The target is a DUF2533 domain-containing protein from Bacillales, or possibly one domain of it.

Target sequence: MSVHHALTEHAKKLNTRITRFLELDAKREAFIEEALSLSKAGKAFSTEKINEVTEEINQLARQGIVPSRKLVTAEMVEEYAGRTK

Starting nanobody, numbered sequentially along its chain: QVQLVESGGGLVQAGGSLRLSCAASGLFLLLAAVAWFRRAPGKEREFVAAIRVSSGSTYYADSVKGRFTISRDHAKNTVSLQMNSLRPEDTAVYYCAADLGGNYFSHDRESAYDYWGQGTRVTVSA

Predicted starting complex, target first:
């Protein structure tokens, strides 16, 4: 009973961490797509929201199991938008 | 420790269909971007399709759009490539590759992928 409860709680913590990562990664991707849409339209864009989420992912990644993500620069966004039109 | 194993290759007539599968051990594909690349005889390896497994976002080379579908199966820790309306030009060794490094902007480049399978052969006869 006690060992089973401890294993279940460990599994819940890992599942919670993975679930949180998936939520954050999807949010980051949505902000990247927003920046790409603006760039393709020739409008001003910012990577600030992307990188706020990136830092949050990286804090989570320090706990293990989930990967980190790279910071996104405006150059990366513009280069990708230019070749994916 | 990390292994990617492709399966599902074989011989098929033009116009036919084939489904490739990429299974991972030592790695949760849920956390990765996964791509298929292919190498035809005498040619360099080229991008076919990619999926960011977490979000389900997909990308395709122009030559396969509308004919190939990349998909994920979280329960089996696999990614699959459904290949329809096959042409002799699709004849190649197909490779599965995985990226945990978050190379969002280079999903179509070999250099984005650190883990590679050994490949599965697809032959499309006229």

Every structure here is a computed model, and every binding outcome is a prediction drawn from it rather than a measurement.

## Round 1

Does the variant with p.Leu31Gly, p.Arg52Gly, p.Ser55Asn and p.Arg109Lys hold the target more tightly than the starting design?

Prediction: Seemingly not; its grip loosens greatly, leaving the starting design as the running best. No reliable complex emerges. The glycines remove side chains that lay against target Phe21, Val66 and Pro67 or paired with target Glu29, a plausible cause.

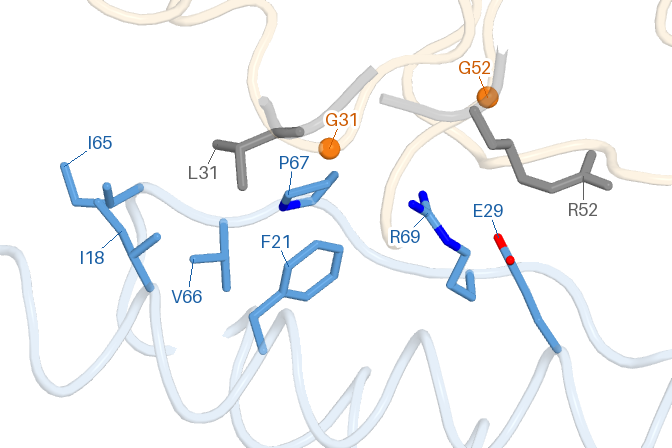
p.Leu31Gly and p.Arg52Gly near target Phe21, Glu29 and Val66, with old side chains gray, new ones orange and target residues blue. Here and below, any dashes link polar atoms that lie close in one sampled model; the text counts only contacts that most of the models share.

## Round 2

Which direction does binding move with p.Tyr104Lys and p.Arg109Ile?

Prediction: Downward. Binder Lys104 forms salt bridges with target Glu29 and Glu33, but Ile109 gives up the bridge to target Glu79, and binder Asn103 loses its hydrogen bond to target Lys70. The new charge pairs apparently cannot cover the losses.

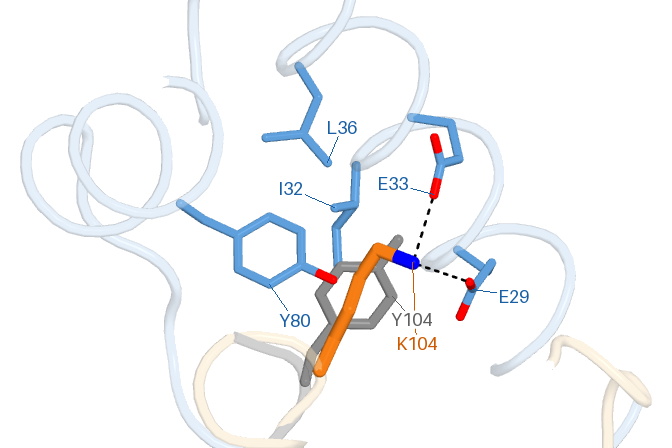
p.Tyr104Lys beside target Glu29, Ile32 and Glu33.

## Round 3

Are p.Leu30Met and p.Gly101Gln expected to strengthen or weaken binding?

Prediction: Neither; binding stays about the same. Binder Leu30 rested on target Leu22, whereas methionine only grazes it and Ile18. Binder position 101 makes glancing contact before and after, so little changes at the interface.

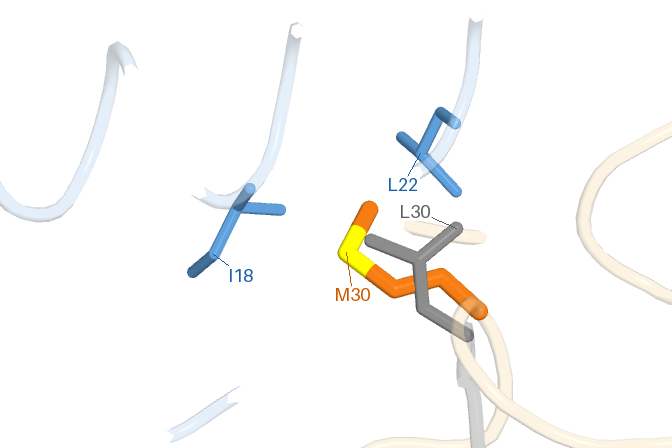
p.Leu30Met beside target Ile18 and Leu22.

## Round 4

Can the variant with p.Phe105Trp and p.Asp108Pro out-bind the running best?

Prediction: No, it falls far short, and cannot be placed reliably on the target. Binder Phe105, in CDR3, occupied a hydrophobic patch of target Ile32, Val72, Met76, Val77 and Tyr80. Tryptophan may be too bulky there, while proline removes a salt bridge to target Arg83 and may distort the loop.

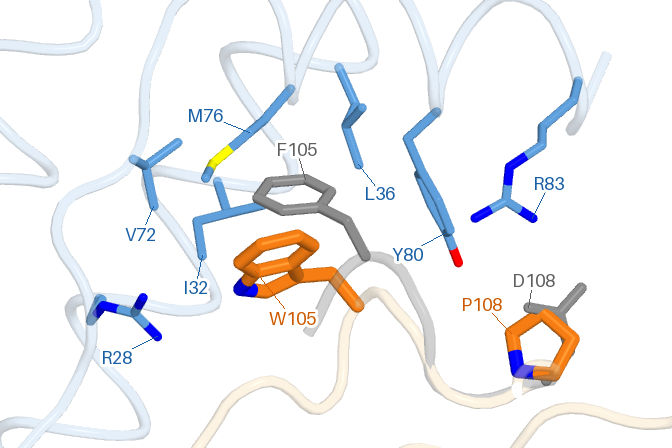
p.Phe105Trp and p.Asp108Pro, laid onto the earlier pose, near target Ile32, Tyr80 and Arg83.

## Round 5

Do p.Leu100Ile and p.Phe105Ile give a tighter hold on the target?

Prediction: Seemingly not; the hold is much looser, with no trustworthy pose. Binder Leu100 made a backbone hydrogen bond to target Arg69, and Phe105 covered the hydrophobic patch. Isoleucine keeps both positions nonpolar but branches next to the backbone, so shape may be the problem.

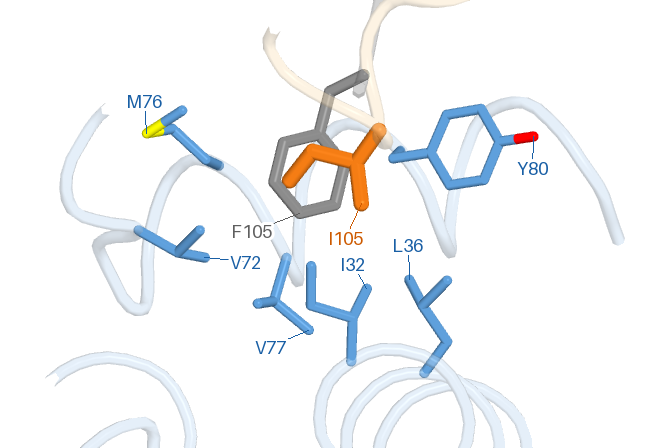
p.Phe105Ile among target Ile32, Met76, Val77 and Tyr80.

## Round 6

Where does binding go with p.Tyr104Asp and p.Arg109Glu?

Prediction: Nowhere; it stays flat. Binder Asp104 trades a hydrogen bond with target Glu33 for a salt bridge with target Arg28. Binder Glu109 pairs with target Arg83, relieving a close approach of positive charges, but binder Asp108 loses that same partner. The exchanges seem to cancel.

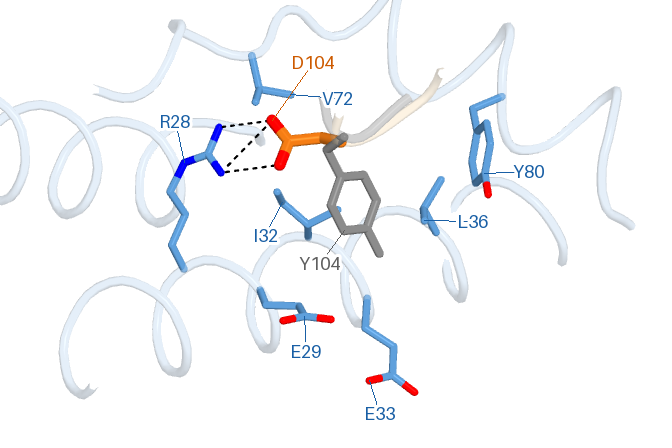
p.Tyr104Asp near target Arg28, Ile32 and Glu33.

## Round 7

Should p.Leu29Ile, p.Ala33Gly, p.Phe105Leu and p.Arg109Ser strengthen or weaken binding?

Prediction: Neither; binding is roughly unchanged. Binder Leu105 covers much the same patch as phenylalanine, reaching target Leu36 in place of Val72, which suggests that a ring is not required. Binder positions 29 and 33 make no lasting contact, and Ser109 drops the bridge to target Glu79.

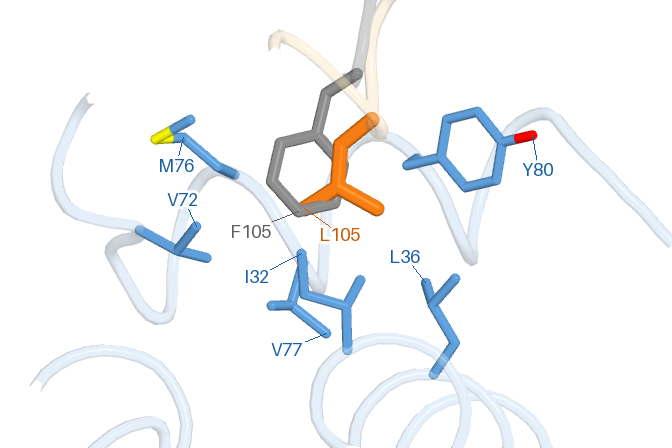
p.Phe105Leu among target Ile32, Leu36, Met76 and Tyr80.

## Round 8

Can p.Leu31Met, p.Ser57Arg, p.Leu100Val and p.Tyr104Ser together beat the running best?

Prediction: No, the variant falls short. Binder Met31 and Val100 preserve their predecessors' contacts, and Arg57 gains a salt bridge to target Glu33. Binder Ser104 hydrogen-bonds to target Arg28 and Glu29 but lacks tyrosine's packing against target Ile32. That may be the cost, though no edit is isolated.

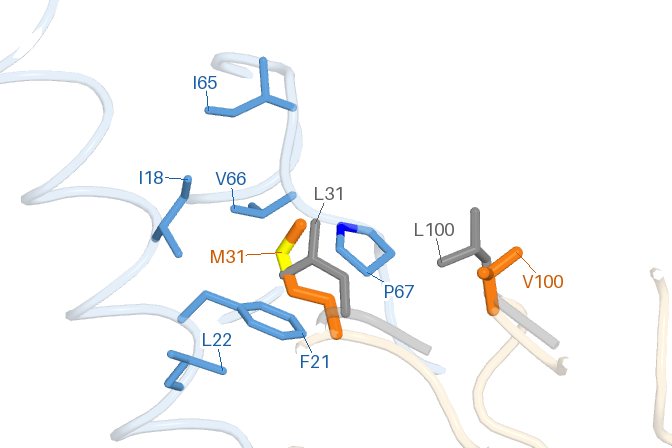
p.Leu31Met and p.Leu100Val near target Phe21, Val66 and Pro67.

## Round 9

Does the variant with p.Arg52Gly, p.Phe105Arg, p.Ser106Leu and p.Arg109Gln grip more tightly?

Prediction: Seemingly not; its grip weakens sharply, and no convincing complex forms. Salt bridges to target Glu29 and Glu79 lose their arginines, and binder position 105 now offers a charge to the hydrophobic patch. Burying it there would probably be costly.

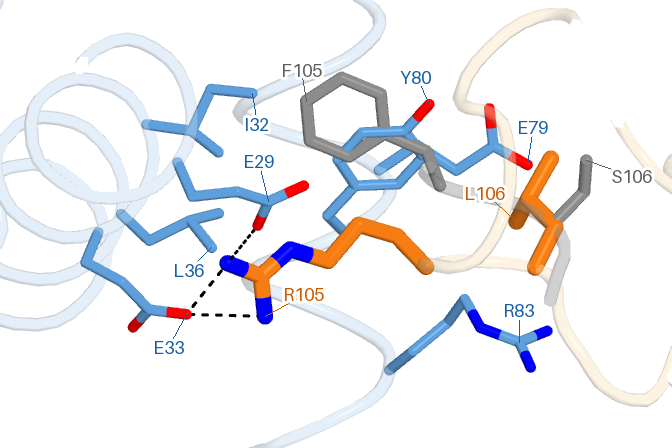
p.Phe105Arg and p.Ser106Leu near target Ile32, Leu36 and Tyr80.

## Round 10

Which way does binding move with p.Arg52Gly and p.Ser54Phe?

Prediction: Downward. In CDR2, Gly52 loses the salt bridge to target Glu29, while Phe54 swaps a hydrogen bond with target Asp25 for packing against Glu29 and Ile32. Hydrogen bonds from binder Ser57 and Tyr104 also disappear. This acidic stretch of target helix seems to prefer polar partners.

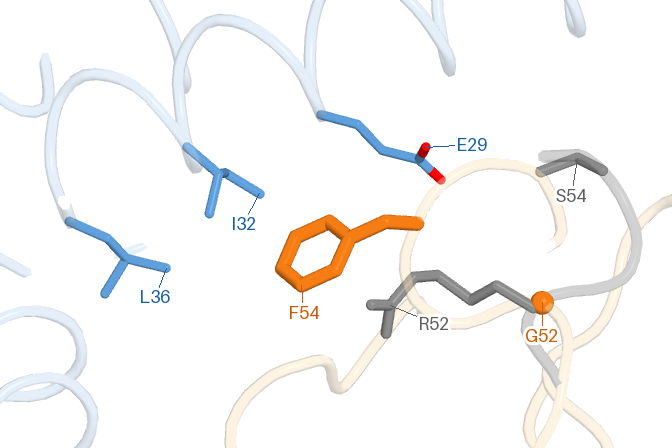
p.Ser54Phe and p.Arg52Gly near target Glu29 and Ile32, with the old binder laid onto the new pose.

## Round 11

Is the variant with p.Phe105Val and p.His107Val expected to bind more strongly or more weakly?

Prediction: More weakly. Binder Val105 still reaches target Ile32 and Tyr80 but no longer Val72, Met76 or Val77. Binder Val107 loses histidine's packing and hydrogen bond with target Tyr80. Valine looks too short at both sites.

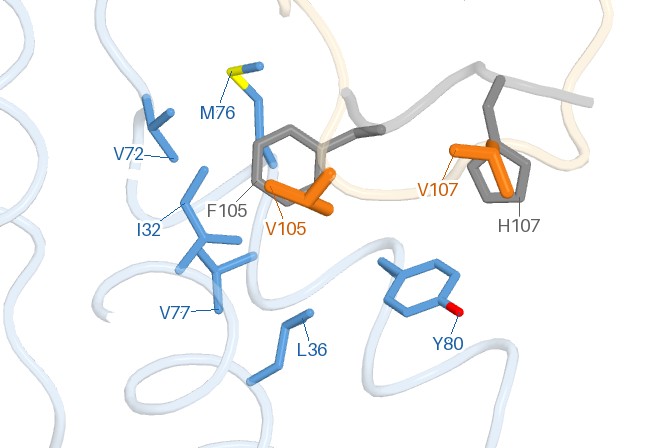
p.Phe105Val and p.His107Val near target Ile32, Met76 and Tyr80.

## Round 12

Can the variant with p.Phe105Glu and p.Arg109Gln out-bind the running best?

Prediction: No, it trails by a wide margin and finds no dependable pose. The bridge to target Glu79 is removed, but round 7 tolerated that loss. Suspicion therefore falls on binder Glu105, whose charge is poorly suited to the nonpolar patch.

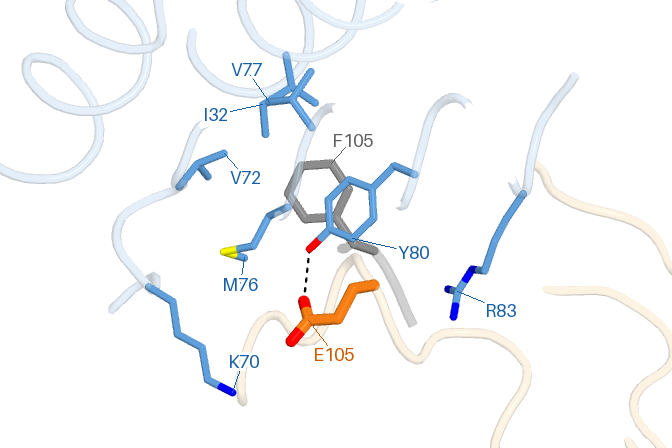
p.Phe105Glu among target Ile32, Val72, Met76 and Tyr80.

## Round 13

Do p.Leu31Lys, p.Arg52Ile, p.Ser57Leu and p.Asp108Gly tighten the binder's hold?

Prediction: Seemingly not; the hold slackens greatly, and the binder's placement is uncertain. A charge replaces the leucine facing target Phe21, two partners of target Glu29 turn nonpolar, and the acid that paired with target Arg83 is gone. Any of these could contribute.

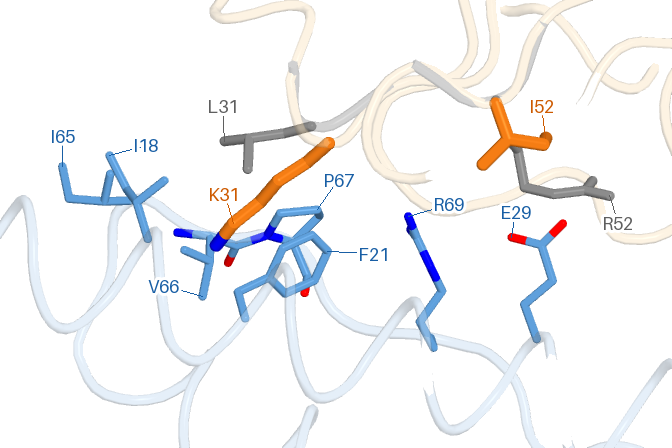
p.Leu31Lys and p.Arg52Ile, laid onto the earlier pose, near target Phe21, Glu29 and Val66.

## Round 14

Which direction does binding take with p.Leu31Phe and p.Gly101Gln?

Prediction: Upward, and this variant replaces the starting design as the running best. In CDR1, Phe31 keeps leucine's contacts with target Phe21, Val66 and Pro67, extends to Ile18 and adds a backbone hydrogen bond to target Arg69. Binder Gln101 bonds backbone to backbone with target Lys70, and binder Tyr104 and Phe105 both reach target Leu36.

The larger ring plausibly fills its hydrophobic site better. The tie in round 3, which also included p.Gly101Gln, fits that reading, although neither edit is tested alone.

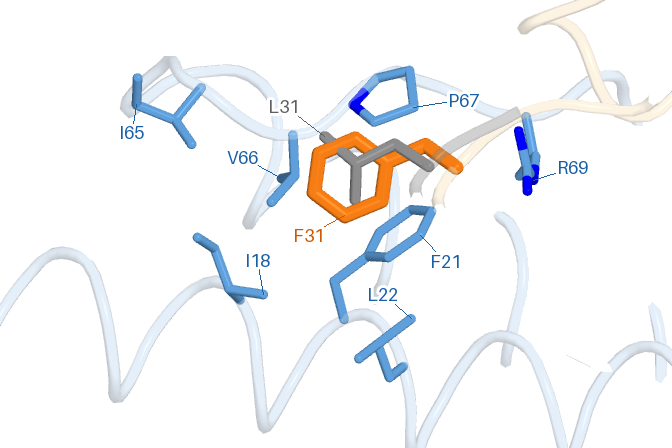
p.Leu31Phe among target Ile18, Phe21, Val66 and Pro67.

## Round 15

Are p.Phe105Leu and p.His107Tyr expected to strengthen or weaken binding?

Prediction: They strengthen it, and both join the running best. Binder Leu105 retains target Ile32, Met76, Val77 and Tyr80 but lets go of Leu36 and Val72. Binder Tyr107 lies against target Tyr80 as histidine did, and Asn103 loses its bond to target Lys70. These contacts do not explain the gain.

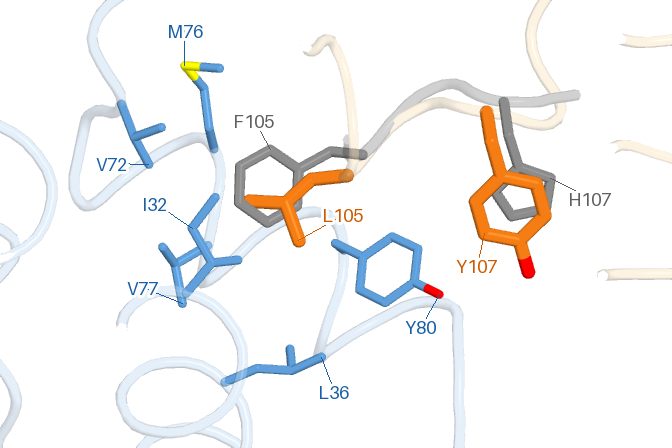
p.Phe105Leu and p.His107Tyr near target Ile32, Val77 and Tyr80.

## Round 16

Can p.Leu30Ile, p.Phe31Trp, p.Leu100Val and p.Arg109Gly together outdo the running best?

Prediction: No, the variant falls far short and is set aside. Binder Trp31 and Val100 keep the earlier contacts, but Ile30 leaves target Leu22 and Gly109 loses the bridge to target Glu79. Binder Leu105 also parts from target Val77 and Arg83, and Tyr107 from target Tyr80. Losses across two loops may add up.

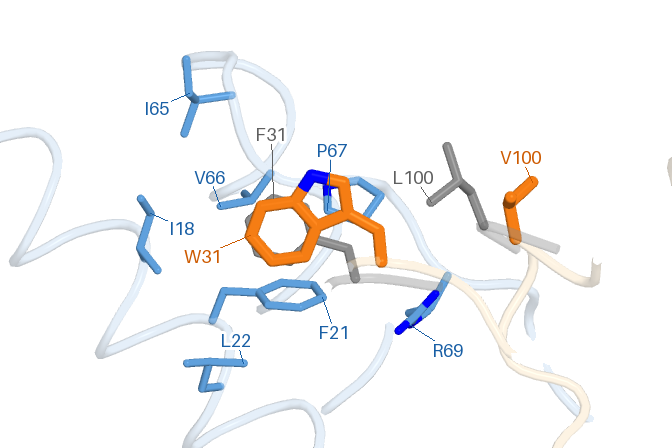
p.Phe31Trp and p.Leu100Val near target Ile18, Phe21 and Arg69.

## Round 17

Does the variant with p.Ser54Arg, p.Ser57Arg, p.Tyr107His and p.Ser111Asp hold on more tightly?

Prediction: Seemingly yes, and it becomes the running best. The two serines made little or no contact. Now binder Arg54 lies along target Leu22, Asp25 and Ala26 and forms salt bridges with Asp25 and Glu29, while binder Arg57 pairs with target Glu33. The restored His107 hydrogen-bonds to target Tyr80, and binder Asp111 has no lasting partner.

Long, positive side chains likely suit this acidic helix, though the edits share the credit: p.Ser57Arg also appeared in the losing variant of round 8.

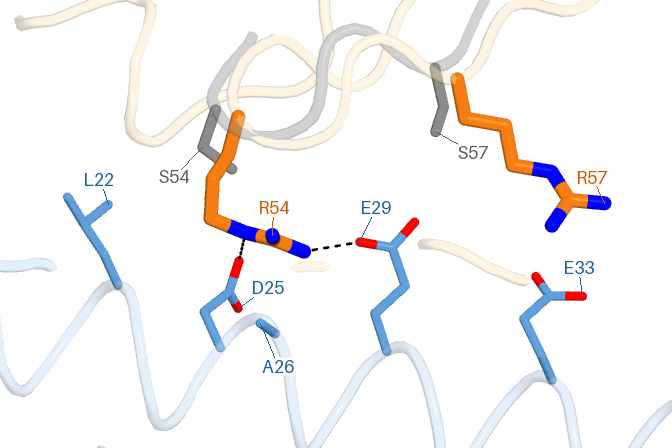
p.Ser54Arg and p.Ser57Arg beside target Asp25, Glu29 and Glu33.

## What the predictions favor

The overall best design comes from round 17 and is predicted to bind far better than the start, with a confidently modeled interface. It carries p.Leu31Phe, p.Ser54Arg, p.Ser57Arg, p.Gly101Gln, p.Phe105Leu and p.Ser111Asp.

Final sequence: QVQLVESGGGLVQAGGSLRLSCAASGLFLLFAAVAWFRRAPGKEREFVAAIRVRSGRTYYADSVKGRFTISRDHAKNTVSLQMNSLRPEDTAVYYCAADLQGNYLSHDREDAYDYWGQGTRVTVSA

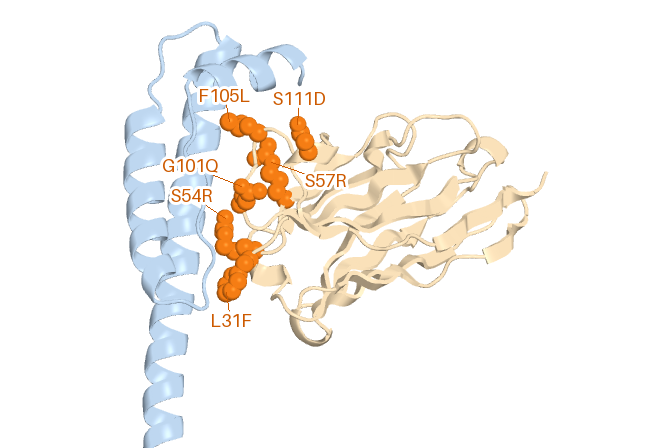
The final complex, with the target pale blue, the binder pale orange and side chains that differ from the start as orange spheres.

The predictions favor two hydrophobic anchors. Binder position 31 suits phenylalanine against target Ile18, Phe21, Val66 and Pro67. Binder position 105 suits leucine or phenylalanine against target Ile32, Met76, Val77 and Tyr80, supported by binder Tyr104 and a ring at 107. They also favor positive charge in CDR2, here arginines at 54 and 57, facing target Asp25, Glu29 and Glu33. Backbone hydrogen bonds from binder positions 100 to 102 reach target Arg69, Lys70 and Arg28.

The modeled outcomes argue against charge at either anchor, glycine at 31, valine, isoleucine or tryptophan at 105, and stripping CDR2 of its polar side chains, with the caution that each was tried only alongside other edits.